# Mutating a nanobody against 4a-hydroxytetrahydrobiopterin dehydratase

The target is 4a-hydroxytetrahydrobiopterin dehydratase from Dothideomycetes: MQPKIATGEDENKVKSELEELVSSGWQLDKNEVQVAKTYHLASYRNVKFLSLEIMSRSQLKNHHPVLTTTVSSVTVHWTTHNPPGLTEKDTLMAKYCDNVAEIIGTVDPEESKKCGSAQSQI

The starting nanobody, numbered sequentially along the chain, is: EVQLQESGGGLVQAGGSLRLSCAASGSSISNNLVGWYRQAPGKQREVVAVILSDGSIIYVDSVKGRFTISRDNAKNTVYLQMNSLKPEDTAVYYCNVLRIGGGFIDEWGKGTLVTVSS

All structures and outcomes here are computed predictions that have not been checked by experiment.

## The CDRs and the target's helices

The model suggests that N to W at binder position 32, with V to E at position 50, leaves affinity far lower than in the starting design, our initial parent. N32 only grazes target R57, while V50 rests against target F49. The candidate cannot be placed reliably, so its contacts are unknown, but burying a carboxylate against a phenyl ring is a likely cost.

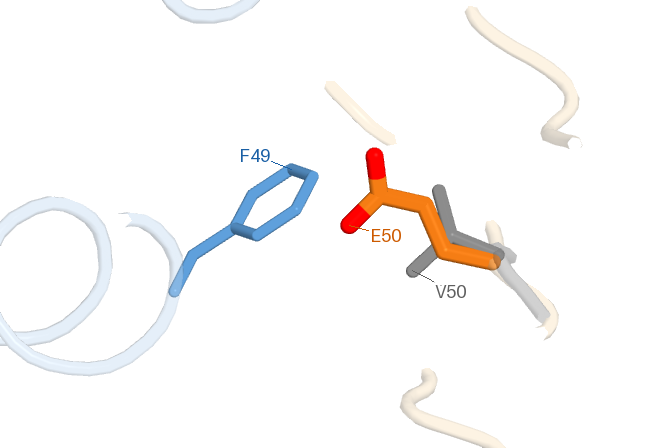
V to E at position 50, overlaid on the parent's pose, with the old side chain in gray, the new one in orange and target F49 in blue. Each close-up shows one of several predicted models, with close polar atoms joined by dashes; the text counts only contacts that most of the models share.

Predicted affinity after I to T at position 58 and L to Y at position 98 is greatly reduced. I58 just brushes target L52, whereas L98 nestles among target Y96, N99, V100 and I103. No dependable pose emerges; a rigid, bulkier tyrosine may not fit that largely hydrophobic patch.

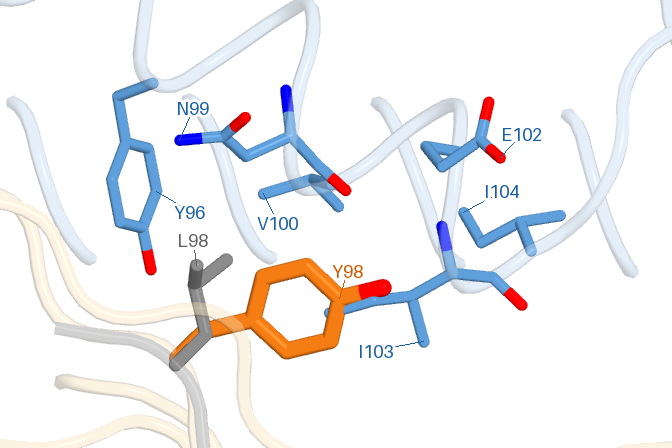
L to Y at position 98, overlaid on the parent's pose near target Y96, N99, V100 and I103.

Swapped into the parent, L to H at position 52, S to Y at position 53 and D to H at position 54 severely impair predicted binding. In the parent, binder L52 lies against target F49 and L52, and D54 hydrogen-bonds to target S56. Between them, S53 tucks against target S56 and R57 and hydrogen-bonds to target E53 and Y96. Three rings probably overcrowd this close-fitting loop, and the model finds no convincing arrangement.

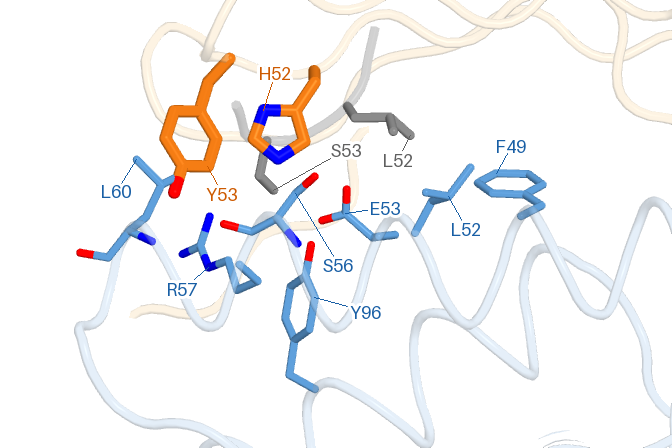
S to Y at position 53 and L to H at position 52, overlaid on the parent's pose near target F49, E53 and S56.

The next candidate has N to D at position 31, S to E at position 53 and N to L at position 96, and is predicted to be a much looser binder. In the parent, the N31 backbone hydrogen-bonds to target R57, and N96 touches target I103. The new pose is uncertain, but a glutamate in place of S53 could well repel target E53.

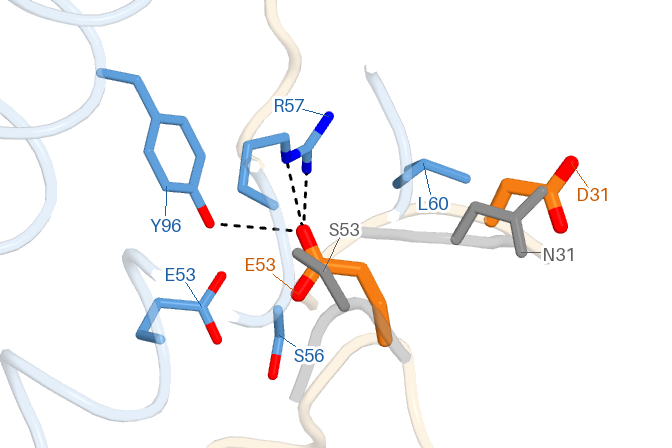
S to E at position 53 and N to D at position 31, with target E53, R57 and Y96.

For V to F at position 50 and D to F at position 106, predicted affinity is compromised. F50 keeps valine's contact with target F49 and adds target I104. F106 lies against target E102 and I103, where aspartate hardly reaches. However, binder L33 and L52 both lose target F49, so the added bulk may displace better packing than it supplies.

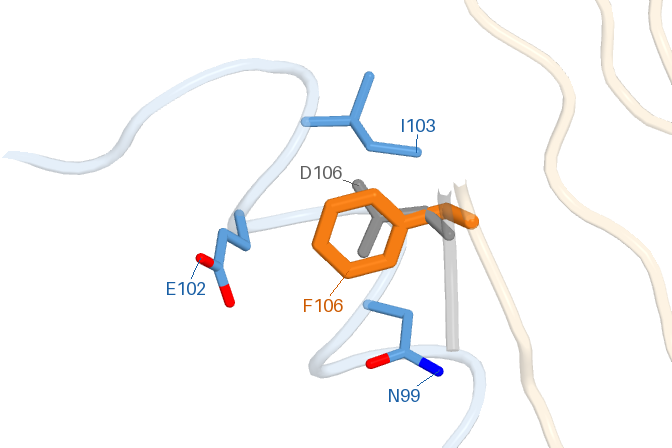
D to F at position 106, with target N99, E102 and I103.

S to F at position 53, with D to Y at position 106, strongly disfavors binding in the model. There is no trustworthy pose to inspect. D106 has little contact to lose, so suspicion falls on position 53, where phenylalanine removes a hydrogen-bonding hydroxyl and needs far more room.

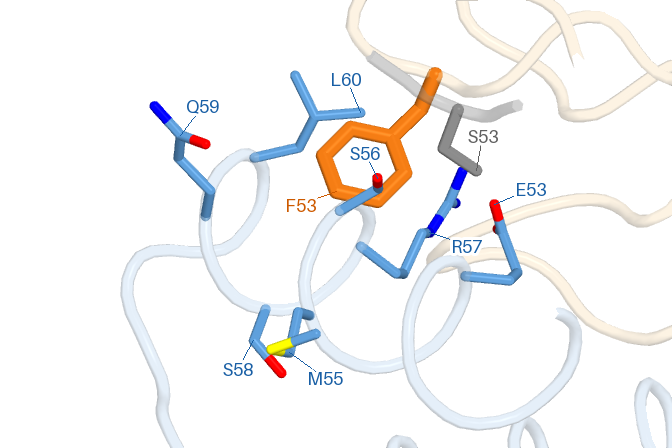
S to F at position 53, overlaid on the parent's pose near target E53, S56, R57 and L60.

## Around target Y96 and N99

The model suggests that I to L at position 100 and D to Q at position 106 leave affinity higher than before. L100 keeps isoleucine's contact with target Y96 but gives up target R57. Unlike the loosely engaged aspartate, Q106 hydrogen-bonds to target N99 and E102 and leans on target I103. A longer, neutral amide plausibly suits the acidic E102 better, though the mutations are not tested separately. Both go into the new parent.

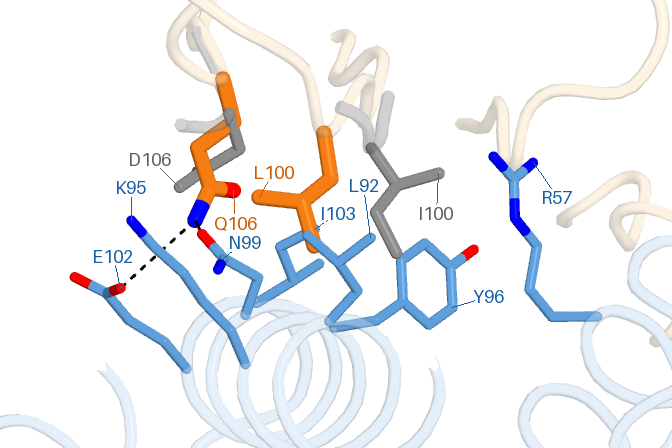
I to L at position 100 and D to Q at position 106, with target Y96, N99, E102 and I103.

After L to Y at position 33 and L to V at position 98, computed affinity is sharply reduced. L33 spans target F49, E53 and V100, but Y33 retains only E53. V98 keeps all of leucine's partners. Elsewhere, binder Y37 and L52 come off target F49, and binder D61 loses a salt bridge to target R45. Poorer hydrophobic packing is a likely part of the cost.

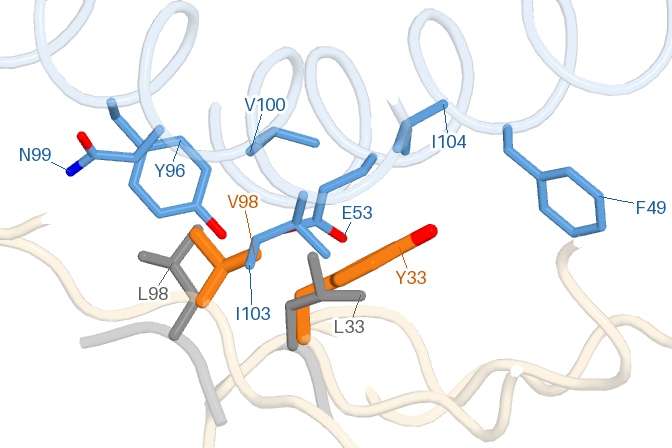
L to V at position 98 and L to Y at position 33, with target F49, E53, Y96 and V100.

Introduced into the parent, L to Q at position 98 and L to F at position 100 leave predicted binding about the same. Q98 lets go of target Y96, N99 and V100, keeping only I103. F100 spreads beyond target Y96 to R57, K61 and L92. The loss and gain may cancel, and the parent is kept.

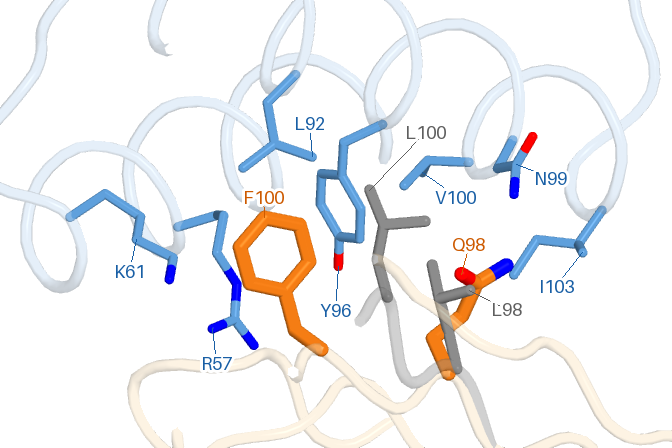
L to F at position 100 and L to Q at position 98, with the parent overlaid on the new pose near target K61, Y96 and I103.

With L to P at position 33 and S to A at position 53, the candidate is expected to bind much more loosely. It has no reliable pose. Proline could distort CDR1 where leucine meets target F49, E53 and V100, and alanine, although small, cannot make serine's side-chain hydrogen bonds.

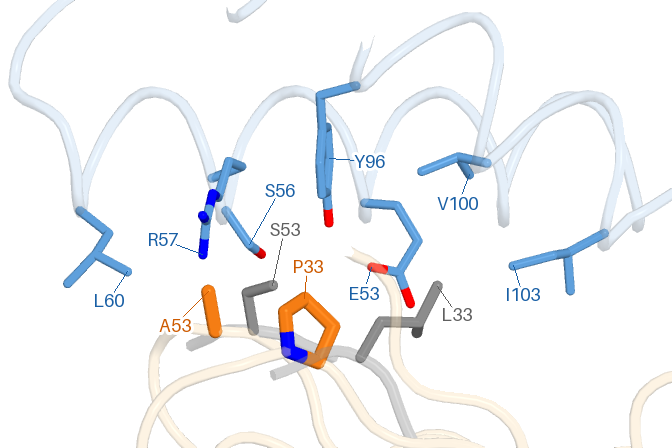
S to A at position 53 and L to P at position 33, with target E53, Y96 and V100.

For S to T at position 53 and F to V at position 104, predicted affinity is improved. T53 preserves the hydrogen bonding to target E53 and trades target Y96 for R57 as a partner. F104 has no consistent contact, whereas V104 settles against target K95, Y96 and N99.

The nanobody also repositions: its Y37 leaves target F49 and I103, its L33 leaves F49, and its K64 approaches the similarly charged target R45. Keeping a hydroxyl while adding CDR3 packing seems to outweigh those costs. This candidate becomes the parent.

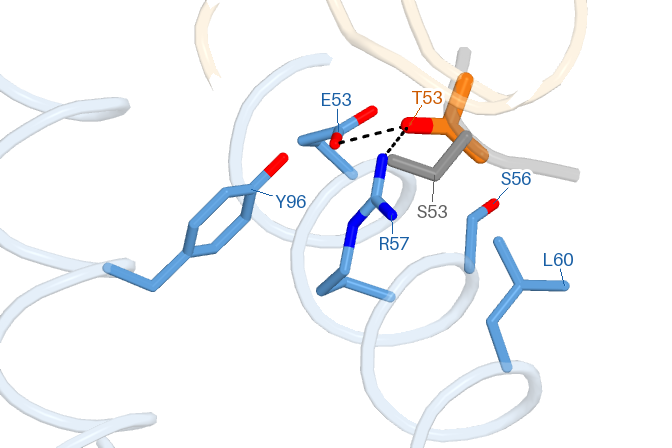
S to T at position 53, with target E53, S56, R57 and Y96.

Together, L to W at position 33, L to G at position 98 and V to S at position 104 heavily disfavor modelled binding. In the parent, L33 meets target E53 and V100, while L98 and V104 share target Y96 and N99. The model cannot settle on a pose. Glycine and serine remove nonpolar surface, and tryptophan may be too large for its site.

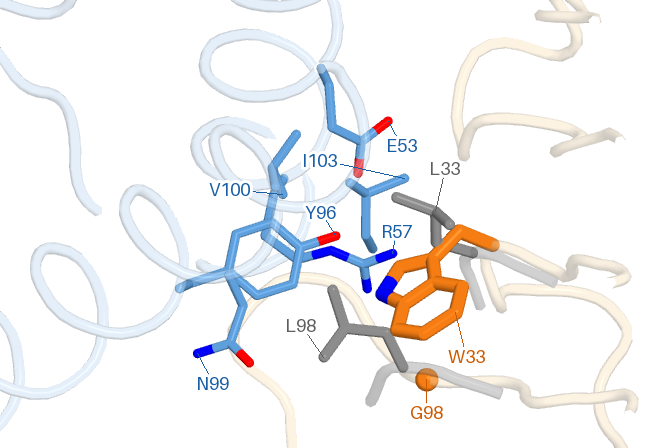
L to W at position 33 and L to G at position 98, overlaid on the parent's pose near target E53, Y96, N99 and V100.

The model suggests that L to Y at position 52, L to F at position 98 and G to P at position 103 leave affinity far lower. The parent's L52 contacts target F49, its L98 contacts target Y96 and N99, and its G103 skims target L92. Without a credible pose, crowding by the aromatic rings and stiffening of CDR3 by proline remain guesses.

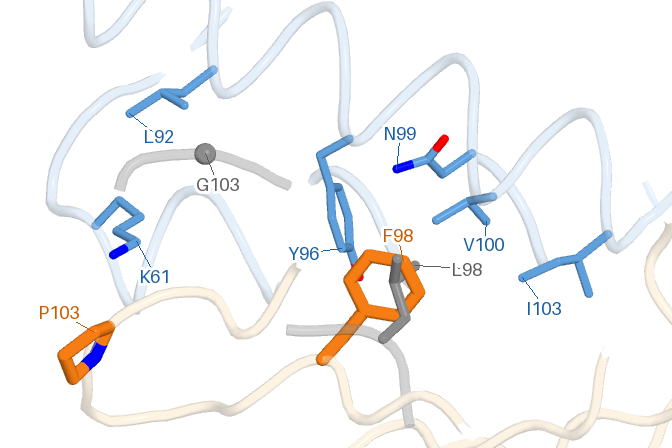
L to F at position 98 and G to P at position 103, with target L92, Y96 and N99.

Expected affinity after L to Y at position 98 and L to F at position 100 is greatly reduced. Y98 keeps leucine's partners, adds target I103 and hydrogen-bonds to target N99. But the binder moves, and F100 lies on target R57 and K61 without leucine's hold on target L92 and Y96. Binder N31 also loses its backbone bond to target R57. Since F100 is tolerated alongside Q98 in an earlier parent, tyrosine or the combination may be responsible.

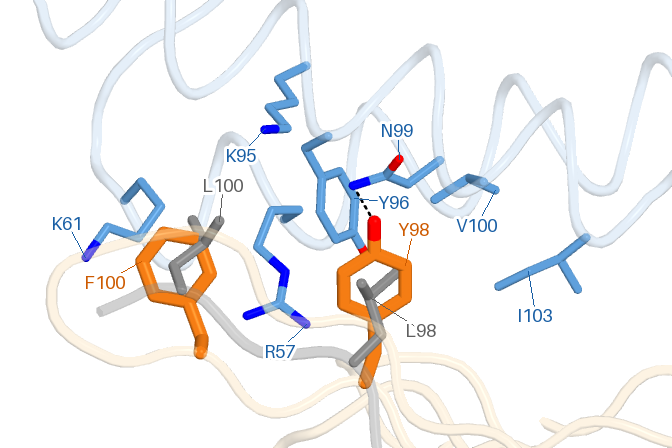
L to F at position 100 and L to Y at position 98, with target R57, K61, Y96 and N99.

## Along the target helix from F49 to K61

Swapped into the parent, D to A at position 54, I to T at position 57 and G to D at position 101 boost predicted binding. D54 only skirts target L52, E53 and S56; A54 sits against target L52 and removes a negative charge near E53. T57, like isoleucine, scarcely reaches target F49, and position 101 has no stable contact before or after.

Elsewhere, binder N31 gains target L60, and L100 gains a backbone hydrogen bond with target K61, so part of the benefit may be indirect. All three mutations carry forward.

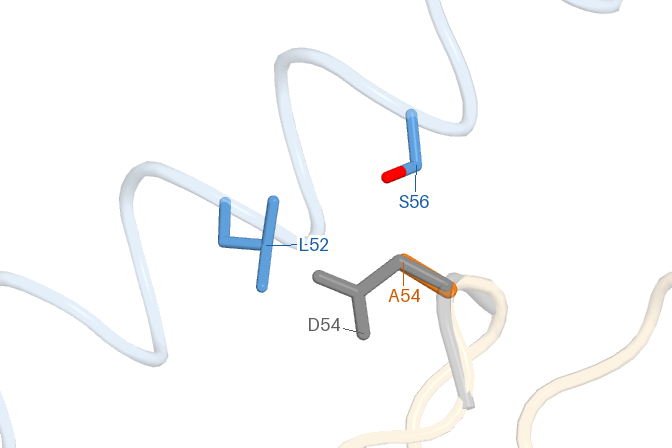
D to A at position 54, with target L52 and S56.

A candidate with N to R at position 31 and L to Y at position 52 is predicted to be a looser binder than this parent. R31 stays on target L60 but lacks the backbone bond to target R57. Y52 extends beyond target F49 to L52 and E53. As the binder resettles, T53 loses its bond to target R57, A54 leaves target L52, and L100 loses its bond to target K61. The extra packing apparently does not repay those losses.

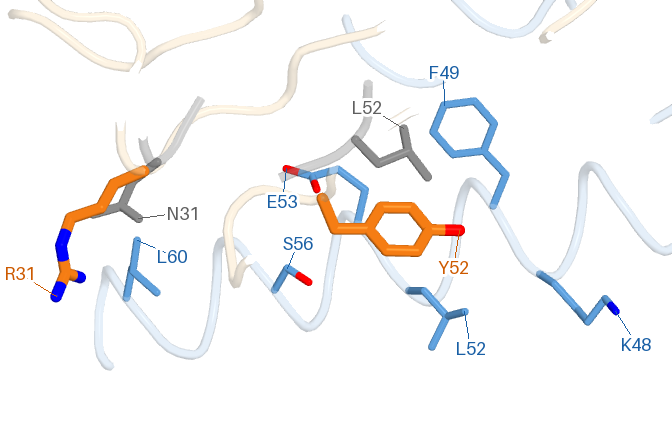
L to Y at position 52 and N to R at position 31, with target F49, L52, E53 and L60.

For V to K at position 50, T to V at position 57 and L to V at position 98, computed affinity is badly compromised. Positions 50 and 57 remain in marginal contact with target I103 and F49, respectively. V98 no longer holds target Y96 and N99, and binder L33 loses target E53 and V100. Valine does reach these partners in an earlier candidate, so length alone is unlikely to explain this; the new lysine may also matter.

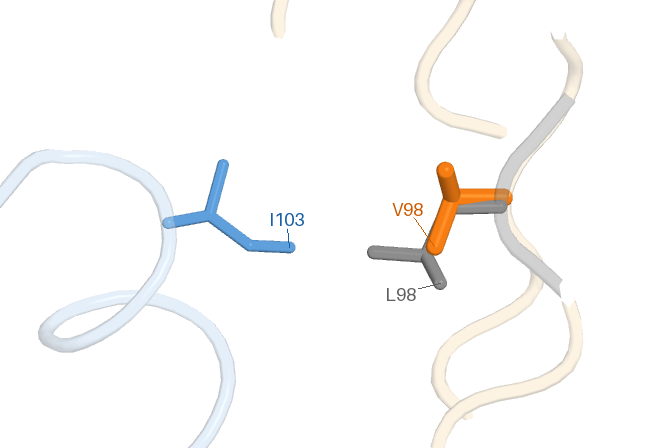
L to V at position 98, with the parent overlaid on the new pose near target I103.

Combining L to Y at position 52, L to Y at position 98 and L to I at position 100 strongly disfavors predicted binding. The parent's L52 covers target F49, its L98 covers target Y96 and N99, and its L100 bridges target R57, K61, L92 and Y96. The candidate's placement is unresolved, so contacts cannot explain the result, though both tyrosines also appear in earlier candidates that fare poorly.

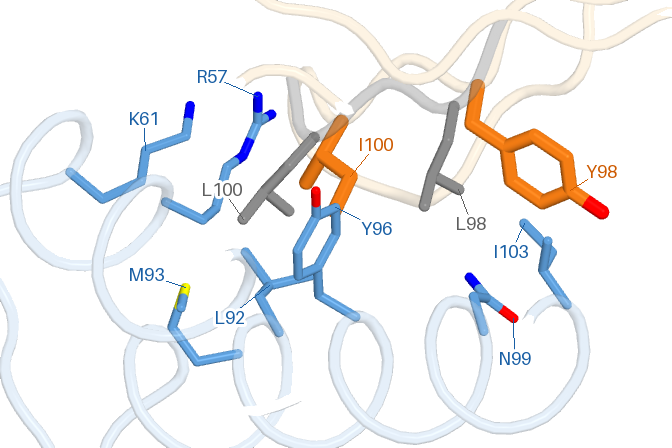
L to I at position 100 and L to Y at position 98, with target R57, K61, L92, Y96 and N99.

## The whole interface

The best design carries T53, A54, T57, L100, D101, V104 and Q106. It has a confidently modelled interface and is predicted to bind far better than the starting nanobody.

Its sequence is: EVQLQESGGGLVQAGGSLRLSCAASGSSISNNLVGWYRQAPGKQREVVAVILTAGSTIYVDSVKGRFTISRDNAKNTVYLQMNSLKPEDTAVYYCNVLRLDGGVIQEWGKGTLVTVSS

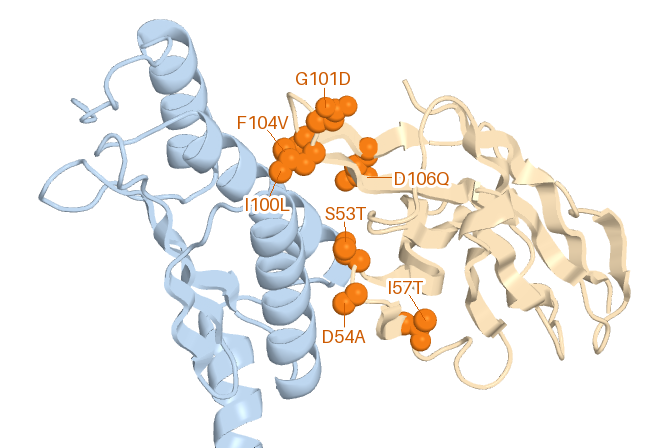
The final complex, with the target in pale blue, the binder in pale orange and side chains that differ from the start as orange spheres.

Every candidate changes several residues, so preferences at single positions are inferences. In CDR2, the predictions favor a small hydroxyl side chain at position 53, with threonine hydrogen-bonding to target E53 and R57. On either side they favor modest nonpolar residues: leucine at 52 against target F49, and alanine at 54 against target L52. In CDR1, they favor keeping N31, whose backbone bonds to target R57, and L33 against target E53 and V100.

In CDR3, the predictions favor an aliphatic cluster of L98, L100 and V104 around target Y96, with a neutral amide at 106 bonding to target N99. T57 and D101 come along without a clear role at the interface.

The predictions argue against aromatic rings at binder positions 33, 52, 53 and 98, against charges at 50 and 53, and against shrinking L98. Extra contacts from a larger side chain deserve caution whenever they cost the neighboring residues their packing or hydrogen bonds.